Student: The target is region 4 of sigma-70 from Erysipelotrichales: MRYGYLYTRKHMTMRFILESYQSDSELKECYLRLMEIQDSEINTSFLKRDLIRINDNLEFVENRIEKLPDRERELLYDVYMKKECATIEDLRNKYKSTQQDCYKKIRKAIIKFSELDELMYE

The starting design is an 86-residue minibinder: GLAREFNRNTTQIFLIVLRETRKKEAALAEVGDDGSPEAARLRDELATLADLADKLKAHLRILAPHAGELSPEERAAFEAVARRYL

Folding the sequences together gives this model.
């Protein structure tokens, strides 16, 4: 286990939401197309309920990532939100870092993303 | 948790998409082939369902590392789908 003990339950949940972003975006478009199919026996109420979950997740990620410093925002965008997400090789080249350093940067960015609530006083 | 909600929705929708695909395939076979507007519409809908099935498979693959967070019943349903379709 190369990473050791890296994440709390909150951090793992946030990582999962980030990992799901692209798939949720594609599902949204597909559900809308599916609801247009004629003579469908699909329960559109079920699809609409899942669209609510999807939209909430997409908006959560999009709004939250804007609160990050530029470096962490760009990194998480490249890894999780870009249409063709960056590979580790892409990240090594872009950030002129080793593979280990890239993973470390991603881990730290996810932690910062996860802890924005604790950092915001209002 | 979140993995549990993810699996419940995506697995069920995937199975619904497969069922609708079979229904539309049967409808296309009954209408017959060729240039009719209904056959063309059915083919377009089948293409949409195929694309959705592929995207749902990708989403289920994201769930796979988190399957340990599922109940025994949810995990069994996910694994049955994974064995046959993933």
């Amino acid at each position: 286990m190369r990473y050791g003990y890296l994440y709390t339950r909150k951090h793992m949940t946030m990582r999962f939401i980030l990992e799901s972003y692209q798939s949720d975006s594609e599902l949204k478009e597909c559900y809308l197309r599916l609801m247009e199919i004629q003579d469908s026996e699909i329960n559109t109420s079920f699809l609409k309920r899942d669209l609510i979950r999807i939209n909430d997740n997409l908006e959560f990620v999009e709004n939250r990532i804007e609160k990050l410093p530029d470096r962490e925002r760009e990194l998480l965008y490249d890894v999780y939100m870009k249409k063709e997400c960056a590979t580790i090789e892409d990240l090594r080249n872009k950030y002129k870092s080793t593979q280990q350093d890239c993973y470390k940067k991603i881990r730290k960015a996810i932690i910062k993303f996860s802890e924005l609530d604790e950092l915001m006083y209002e | 948790g979140l993995a549990r909600e993810f699996n419940r929705n995506t697995t069920q929708i995937f199975l619904i998409v497969l069922r609708e695909t079979r229904k539309k395939e049967a409808a296309l076979a009954e209408v017959g082939d060729d240039g009719s507007p209904e056959a063309a519409r059915l083919r377009d809908e089948l293409a949409t369902l195929a694309d959705l099935a592929d995207k749902l498979k990708a989403h289920l693959r994201i769930l796979a590392p988190h399957a340990g967070e599922l109940s025994p019943e949810e995990r069994a349903a996910f694994e049955a789908v994974a064995r046959r379709y993933l």

Where do they meet?

Tutor: On a mostly helical surface of the target. The binder's first helix lies against target F16, Y31, F46, L47 and D50, while its second runs along target S23, L27, C30, R33, L34 and I37. All the structures and binding effects we discuss are computed predictions, not measurements.

Student: Call the best design so far the incumbent. Would H66Y make the binder hold the target any differently from the starting design?

Tutor: No, predicted binding is essentially the same. Binder H66 sits in a loop and rests against target F16. Tyrosine keeps that contact and reaches target M12, while binder E69 gains a salt bridge to target R9. The additions bring no evident benefit, so H66 stays.

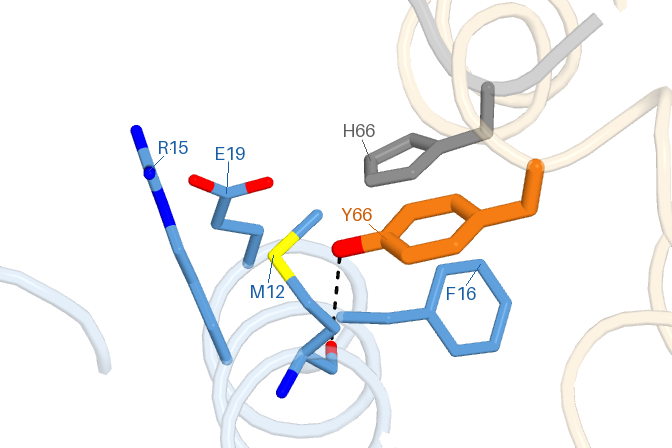
H66Y near target M12 and F16, with the old side chain gray, the new one orange and target residues blue. Throughout, dashed lines are the polar contacts of just the one model drawn; some don't hold up in repeat predictions, and the text doesn't count them.

Student: Is K55R expected to enhance or reduce affinity?

Tutor: It is expected to do neither. On the binder's second helix, K55 lies against target E26 and C30. Arginine keeps C30 and forms a salt bridge with target E29, but also approaches the positive target R33. Attraction and repulsion may cancel, and the mutation is dropped.

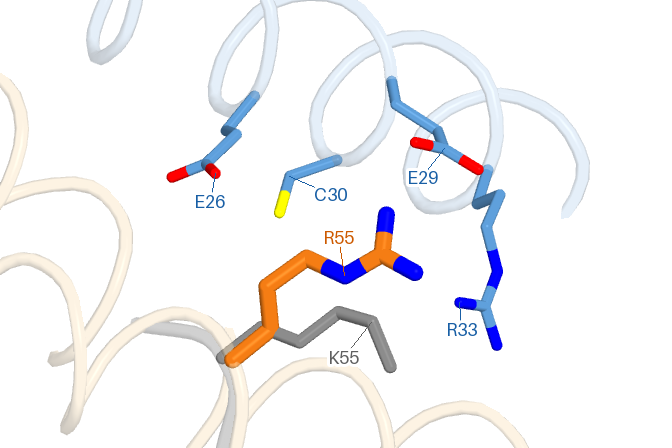
K55R beside target E26, E29, C30 and R33, with the old binder laid onto the new pose.

Student: Does the R41E mutant bind the target more tightly than the incumbent?

Tutor: No, modelled binding is essentially unchanged. Binder R41, in the second helix, leans on target Q38, which glutamate only grazes. Tolerating a charge reversal suggests that this position contributes little. The incumbent stands.

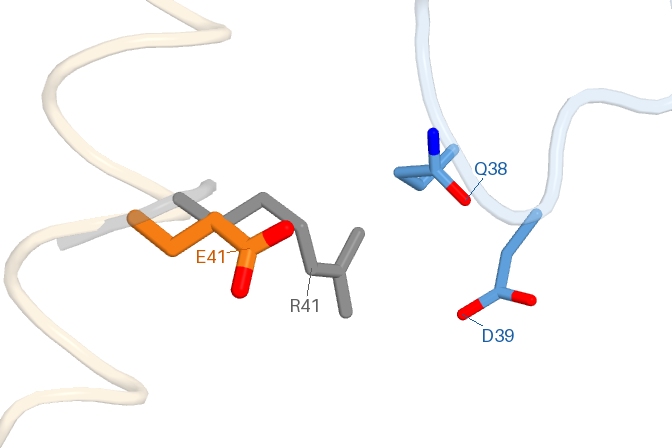
R41E near target Q38 and D39.

Student: Does L2E together with K23R weaken or strengthen binding?

Tutor: Neither; predicted binding holds steady. Both are in the binder's first helix. L2 touches target T13, F16 and I17, whereas glutamate only brushes target R53 and N57. K23 has a salt bridge to target E41; arginine instead rests against E41 and hydrogen-bonds to the backbone of target D39. The effects could be small or offsetting, and neither mutation is kept.

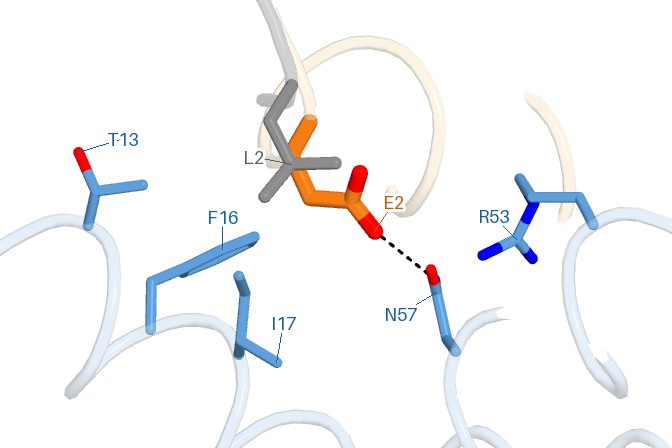
L2E with target T13, F16, I17, R53 and N57.

Student: Does the mutant with D51Y and L52Y bind more tightly than the incumbent does?

Tutor: No, it is predicted to bind less tightly. In the binder's second helix, D51 pairs with target R33, and L52 nestles against target C30, Y31 and L34. The mutant cannot be placed reliably, so its contacts are unknown. Lost charge pairing or crowding by the rings could be responsible. Both mutations are dropped.

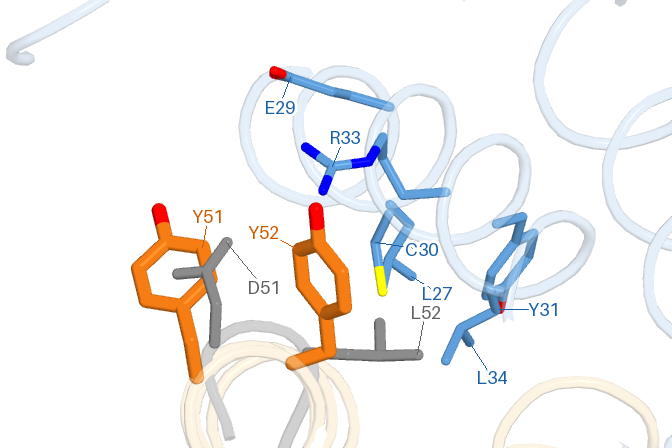
D51Y and L52Y near target C30, Y31, R33 and L34.

Student: I'm deciding whether to order the mutant with L52F and H59K. Does it bind better or worse than the incumbent?

Tutor: Neither; computed binding is about the same. Phenylalanine meets the same target residues as leucine: C30, Y31 and L34. Further along that helix, binder H59 hydrogen-bonds to target S23 and touches L27. Lysine keeps both, adding a hydrogen bond to target S20 and a salt bridge to D24. These contacts don't explain the lack of gain, and the pair is not adopted.

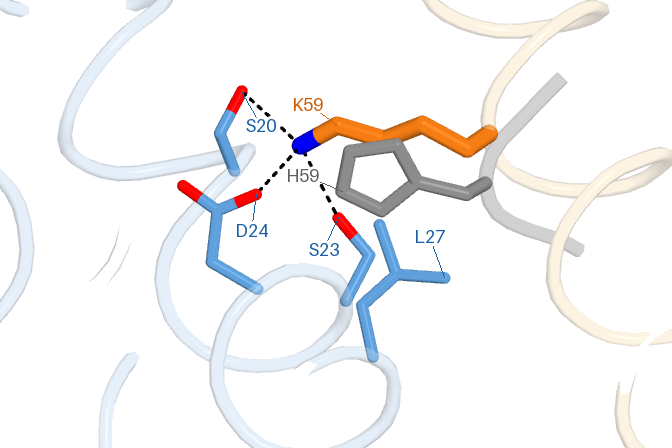
H59K among target S20, S23, D24 and L27.

Student: Would R41Q leave binding any different from the incumbent's?

Tutor: No, essentially no different in the prediction. Glutamine only skims target Q38, where arginine rests more fully. Positive, negative and neutral side chains thus fare alike at binder position 41, and R41 stays.

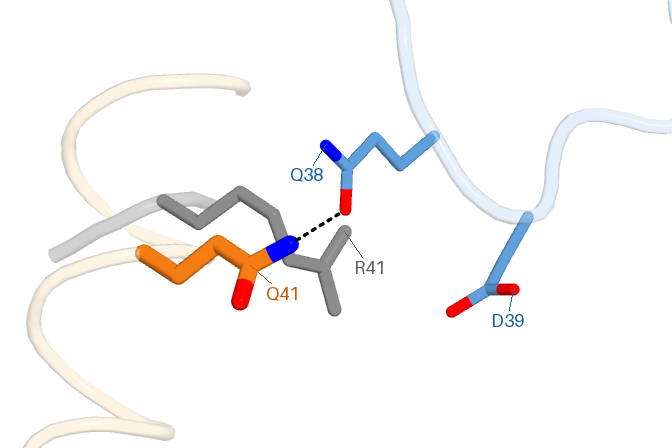
R41Q near target Q38 and D39.

Student: Is T48F expected to be affinity-enhancing or affinity-reducing?

Tutor: It is expected to be strongly enhancing. Binder T48, in the second helix, touches and hydrogen-bonds to target R33 alone. Phenylalanine gives up that bond but spreads across target C30, R33, L34 and I37. Covering this largely nonpolar patch probably outweighs the loss. Elsewhere, binder K24 moves its hydrogen bond from the backbone of target Q38 to that of I37. This mutant becomes the incumbent.

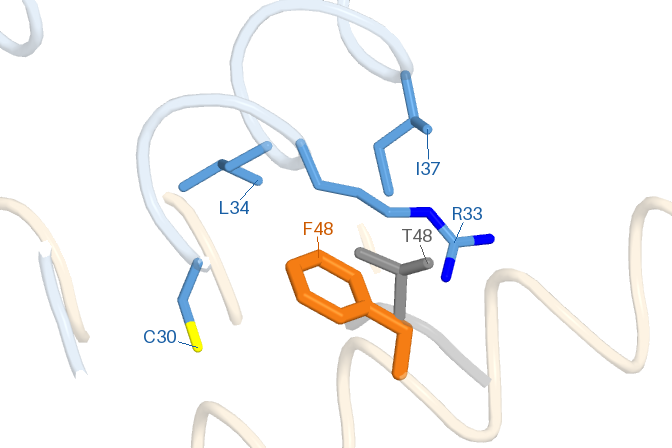
T48F with target C30, R33, L34 and I37.

Student: Does the F48D mutant bind more tightly than this new incumbent?

Tutor: No, predicted binding is weaker. Aspartate forms a salt bridge with target R33, as does binder D51, but the ring's contacts with target C30, L34 and I37 disappear. Charge pairing apparently cannot replace that nonpolar coverage, so F48 stays.

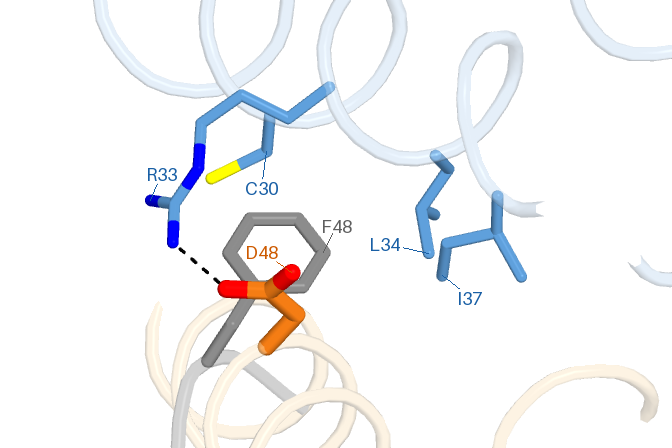
F48D with target C30, R33, L34 and I37.

Student: Does F48W weaken or strengthen binding?

Tutor: It greatly weakens predicted binding and is dropped. Tryptophan touches target C30, R33, L34 and I37 just as phenylalanine does, so those contacts don't explain the fall. Binder E20 and K24 lose their hold on target Q38 and I37; perhaps the larger ring fits awkwardly and shifts the binder.

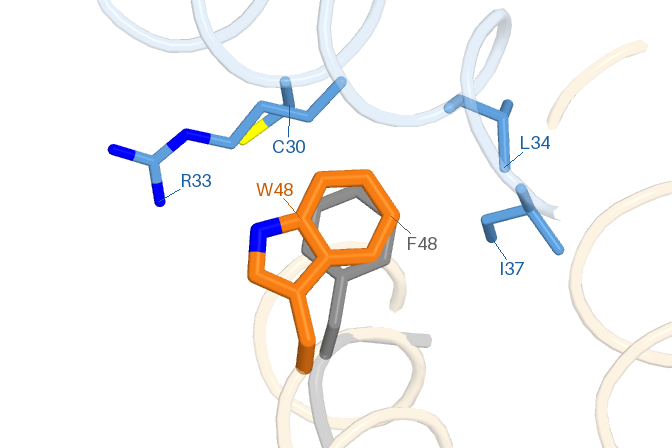
F48W with target C30, R33, L34 and I37.

Student: Does the mutant with I16V and L56F bind more tightly than the incumbent does?

Tutor: No, less tightly, as modelled. In the binder's first helix, I16 touches target N43, while the shorter valine meets I42. In the second, L56 lies on target L27, and phenylalanine adds Y31. Either the smaller or the bulkier side chain could be the cause, and neither is kept.

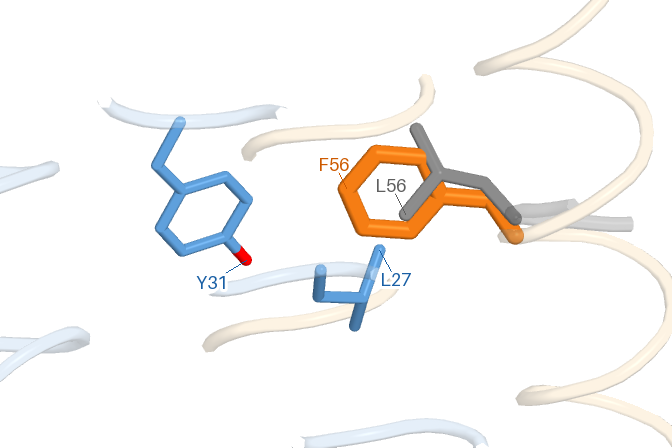
L56F beside target L27 and Y31.

Student: Suppose I'm considering ordering F48K. Does it bind better or worse than the incumbent?

Tutor: Worse; predicted binding drops. Lysine retains only target I37, losing C30, R33 and L34. A flexible, charged chain probably covers this patch less well than a flat nonpolar ring. F48 stays.

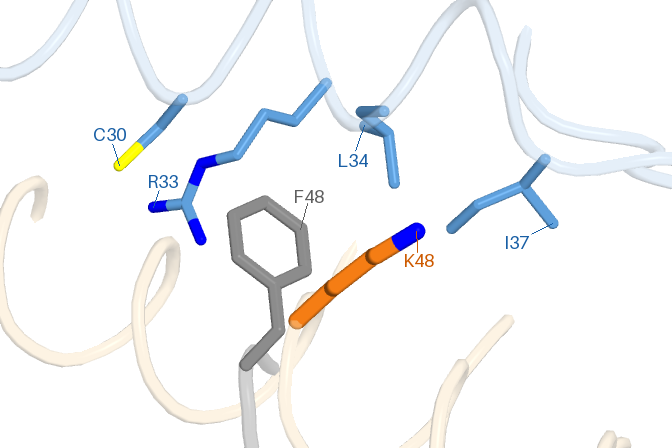
F48K with target C30, R33, L34 and I37.

Student: Would Q12I with L56W change binding relative to the incumbent?

Tutor: Yes, it is predicted to be far weaker. Binder Q12, in the first helix, lies against target F46, and binder L56 against target L27. The mutant's position is too uncertain to read new contacts. Tryptophan may be too bulky, which fits the drop with the L56F pair, but neither mutant isolates position 56. The incumbent stands.

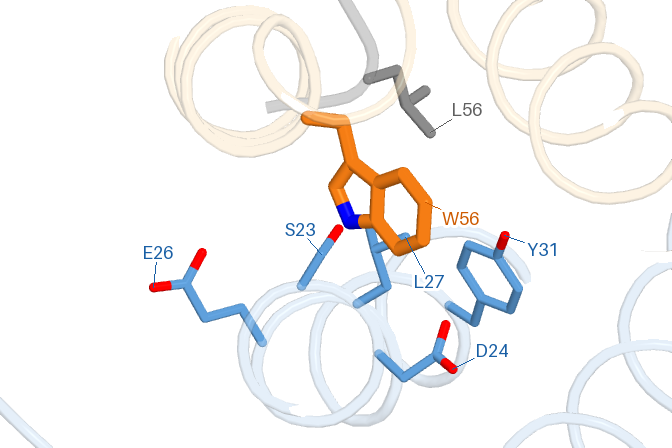
L56W near target S23, L27 and Y31, with the mutant laid onto the earlier design's pose.

Student: Is F6M expected to raise or lower affinity?

Tutor: It is expected to raise it. In the incumbent's first helix, F6 contacts target F16, S20, R53 and N57. Methionine keeps just F16 and R53, while binder L2 settles against target F16. The flexible chain may fit more comfortably, though the contacts alone don't explain the gain. F6M joins T48F in the incumbent.

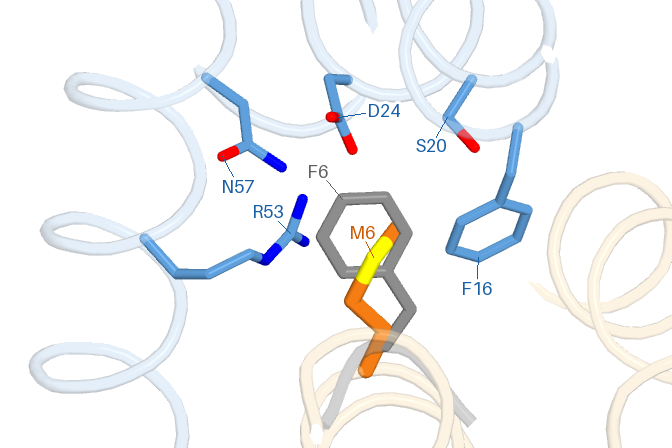
F6M among target F16, S20, R53 and N57.

Student: Does the mutant with E20R and H66F hold the target more tightly than the incumbent?

Tutor: No, computed binding is weaker. Binder E20, in the first helix, rests on target I42, whereas arginine hardly reaches target Q38 and D39. Phenylalanine at binder position 66 keeps histidine's contact with target F16. Since H66Y is neutral, E20R is the likelier cause, though it isn't isolated. Neither is kept.

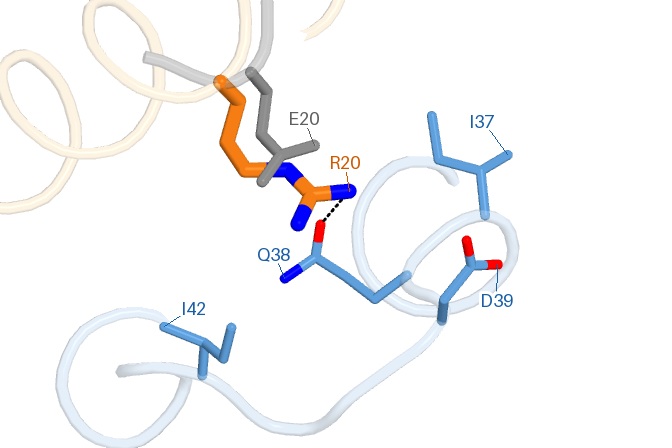
E20R near target Q38, D39 and I42.

Student: Does F48Y strengthen or weaken binding?

Tutor: It sharply weakens predicted binding. Tyrosine still covers target R33, L34 and I37, and hydrogen-bonds to the backbone of R33 and L34. However, it loses target C30, and binder D44 loses its salt bridge to target R33. Accommodating the hydroxyl may pull the ring out of place. F48 stays.

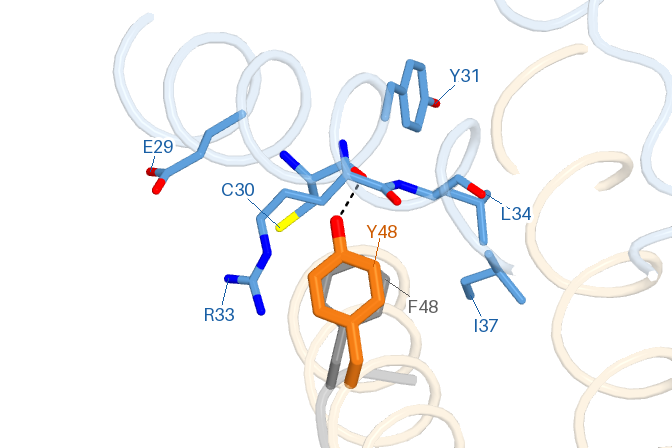
F48Y with target C30, R33, L34 and I37.

Student: Does the A3F mutant bind more tightly than the incumbent does?

Tutor: No, just as tightly, by prediction. Binder A3, early in the first helix, already touches target F16, and the much larger ring finds no additional partner. Alanine stays.

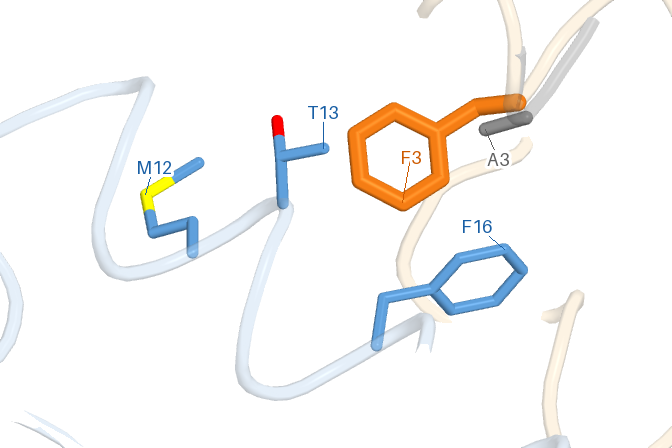
A3F near target M12, T13 and F16.

Student: I'm weighing an order for H59K with I62W. Does that mutant bind better or worse than the incumbent?

Tutor: Better; predicted binding improves, and both mutations are kept. In the binder's second helix, I62 only grazes target F16, E19, S20 and S23. Tryptophan lies against F16, E19 and S20 and hydrogen-bonds to E19. Binder K59 preserves histidine's contacts with target S23 and L27 and adds a salt bridge to D24, though it nears the positive target R53. H59K gives no gain alongside L52F, which hints that W62 matters, but neither mutation is tested alone.

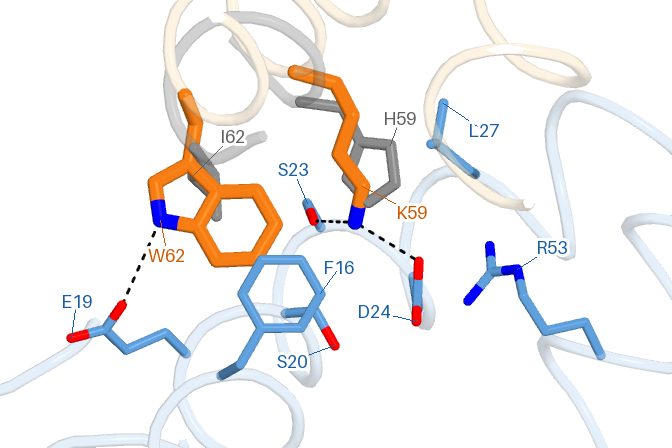
H59K and I62W with target F16, E19, S20, S23, D24, L27 and R53.

Student: Which design is best overall?

Tutor: The one carrying F6M, T48F, H59K and I62W, which has a confidently modelled interface and is predicted to bind far better than the start: GLAREMNRNTTQIFLIVLRETRKKEAALAEVGDDGSPEAARLRDELAFLADLADKLKAKLRWLAPHAGELSPEERAAFEAVARRYL

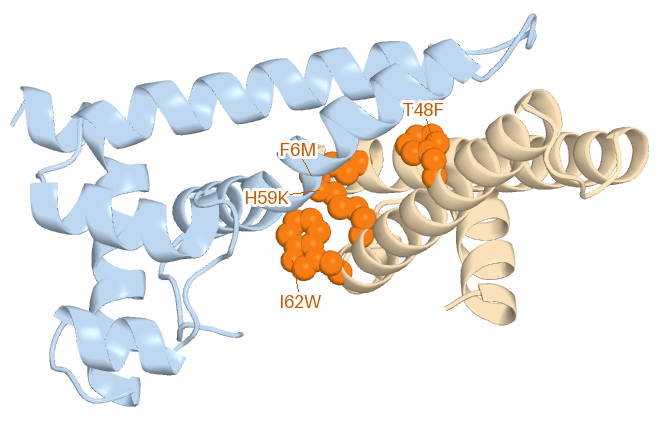
The whole final complex, with the target pale blue, the binder pale orange and side chains that differ from the start as orange spheres.

Student: So what does this target want from a binder?

Tutor: The predictions favor well-fitted nonpolar contacts bordered by polar ones. The clearest preference is phenylalanine at binder position 48, over target C30, R33, L34 and I37. Aspartate and lysine are worse there, and threonine, tryptophan and tyrosine far worse, so being aromatic is not enough.

Around target F16, they favor methionine over phenylalanine at binder position 6, and tryptophan at 62 together with lysine at 59, which also engage target E19 and D24. Binder I13, L52 and L56 supply further nonpolar contact, and binder N9 hydrogen-bonds to target D50, although their individual contributions are untested.

The predictions argue for caution with large rings at binder position 56, tyrosines at 51 and 52, and arginine at 20, all judged only in double mutants. They are largely indifferent to the substitutions at binder positions 3, 41 and 55. Above all, they discourage giving up a snug nonpolar fit at position 48 for an extra hydrogen bond or salt bridge.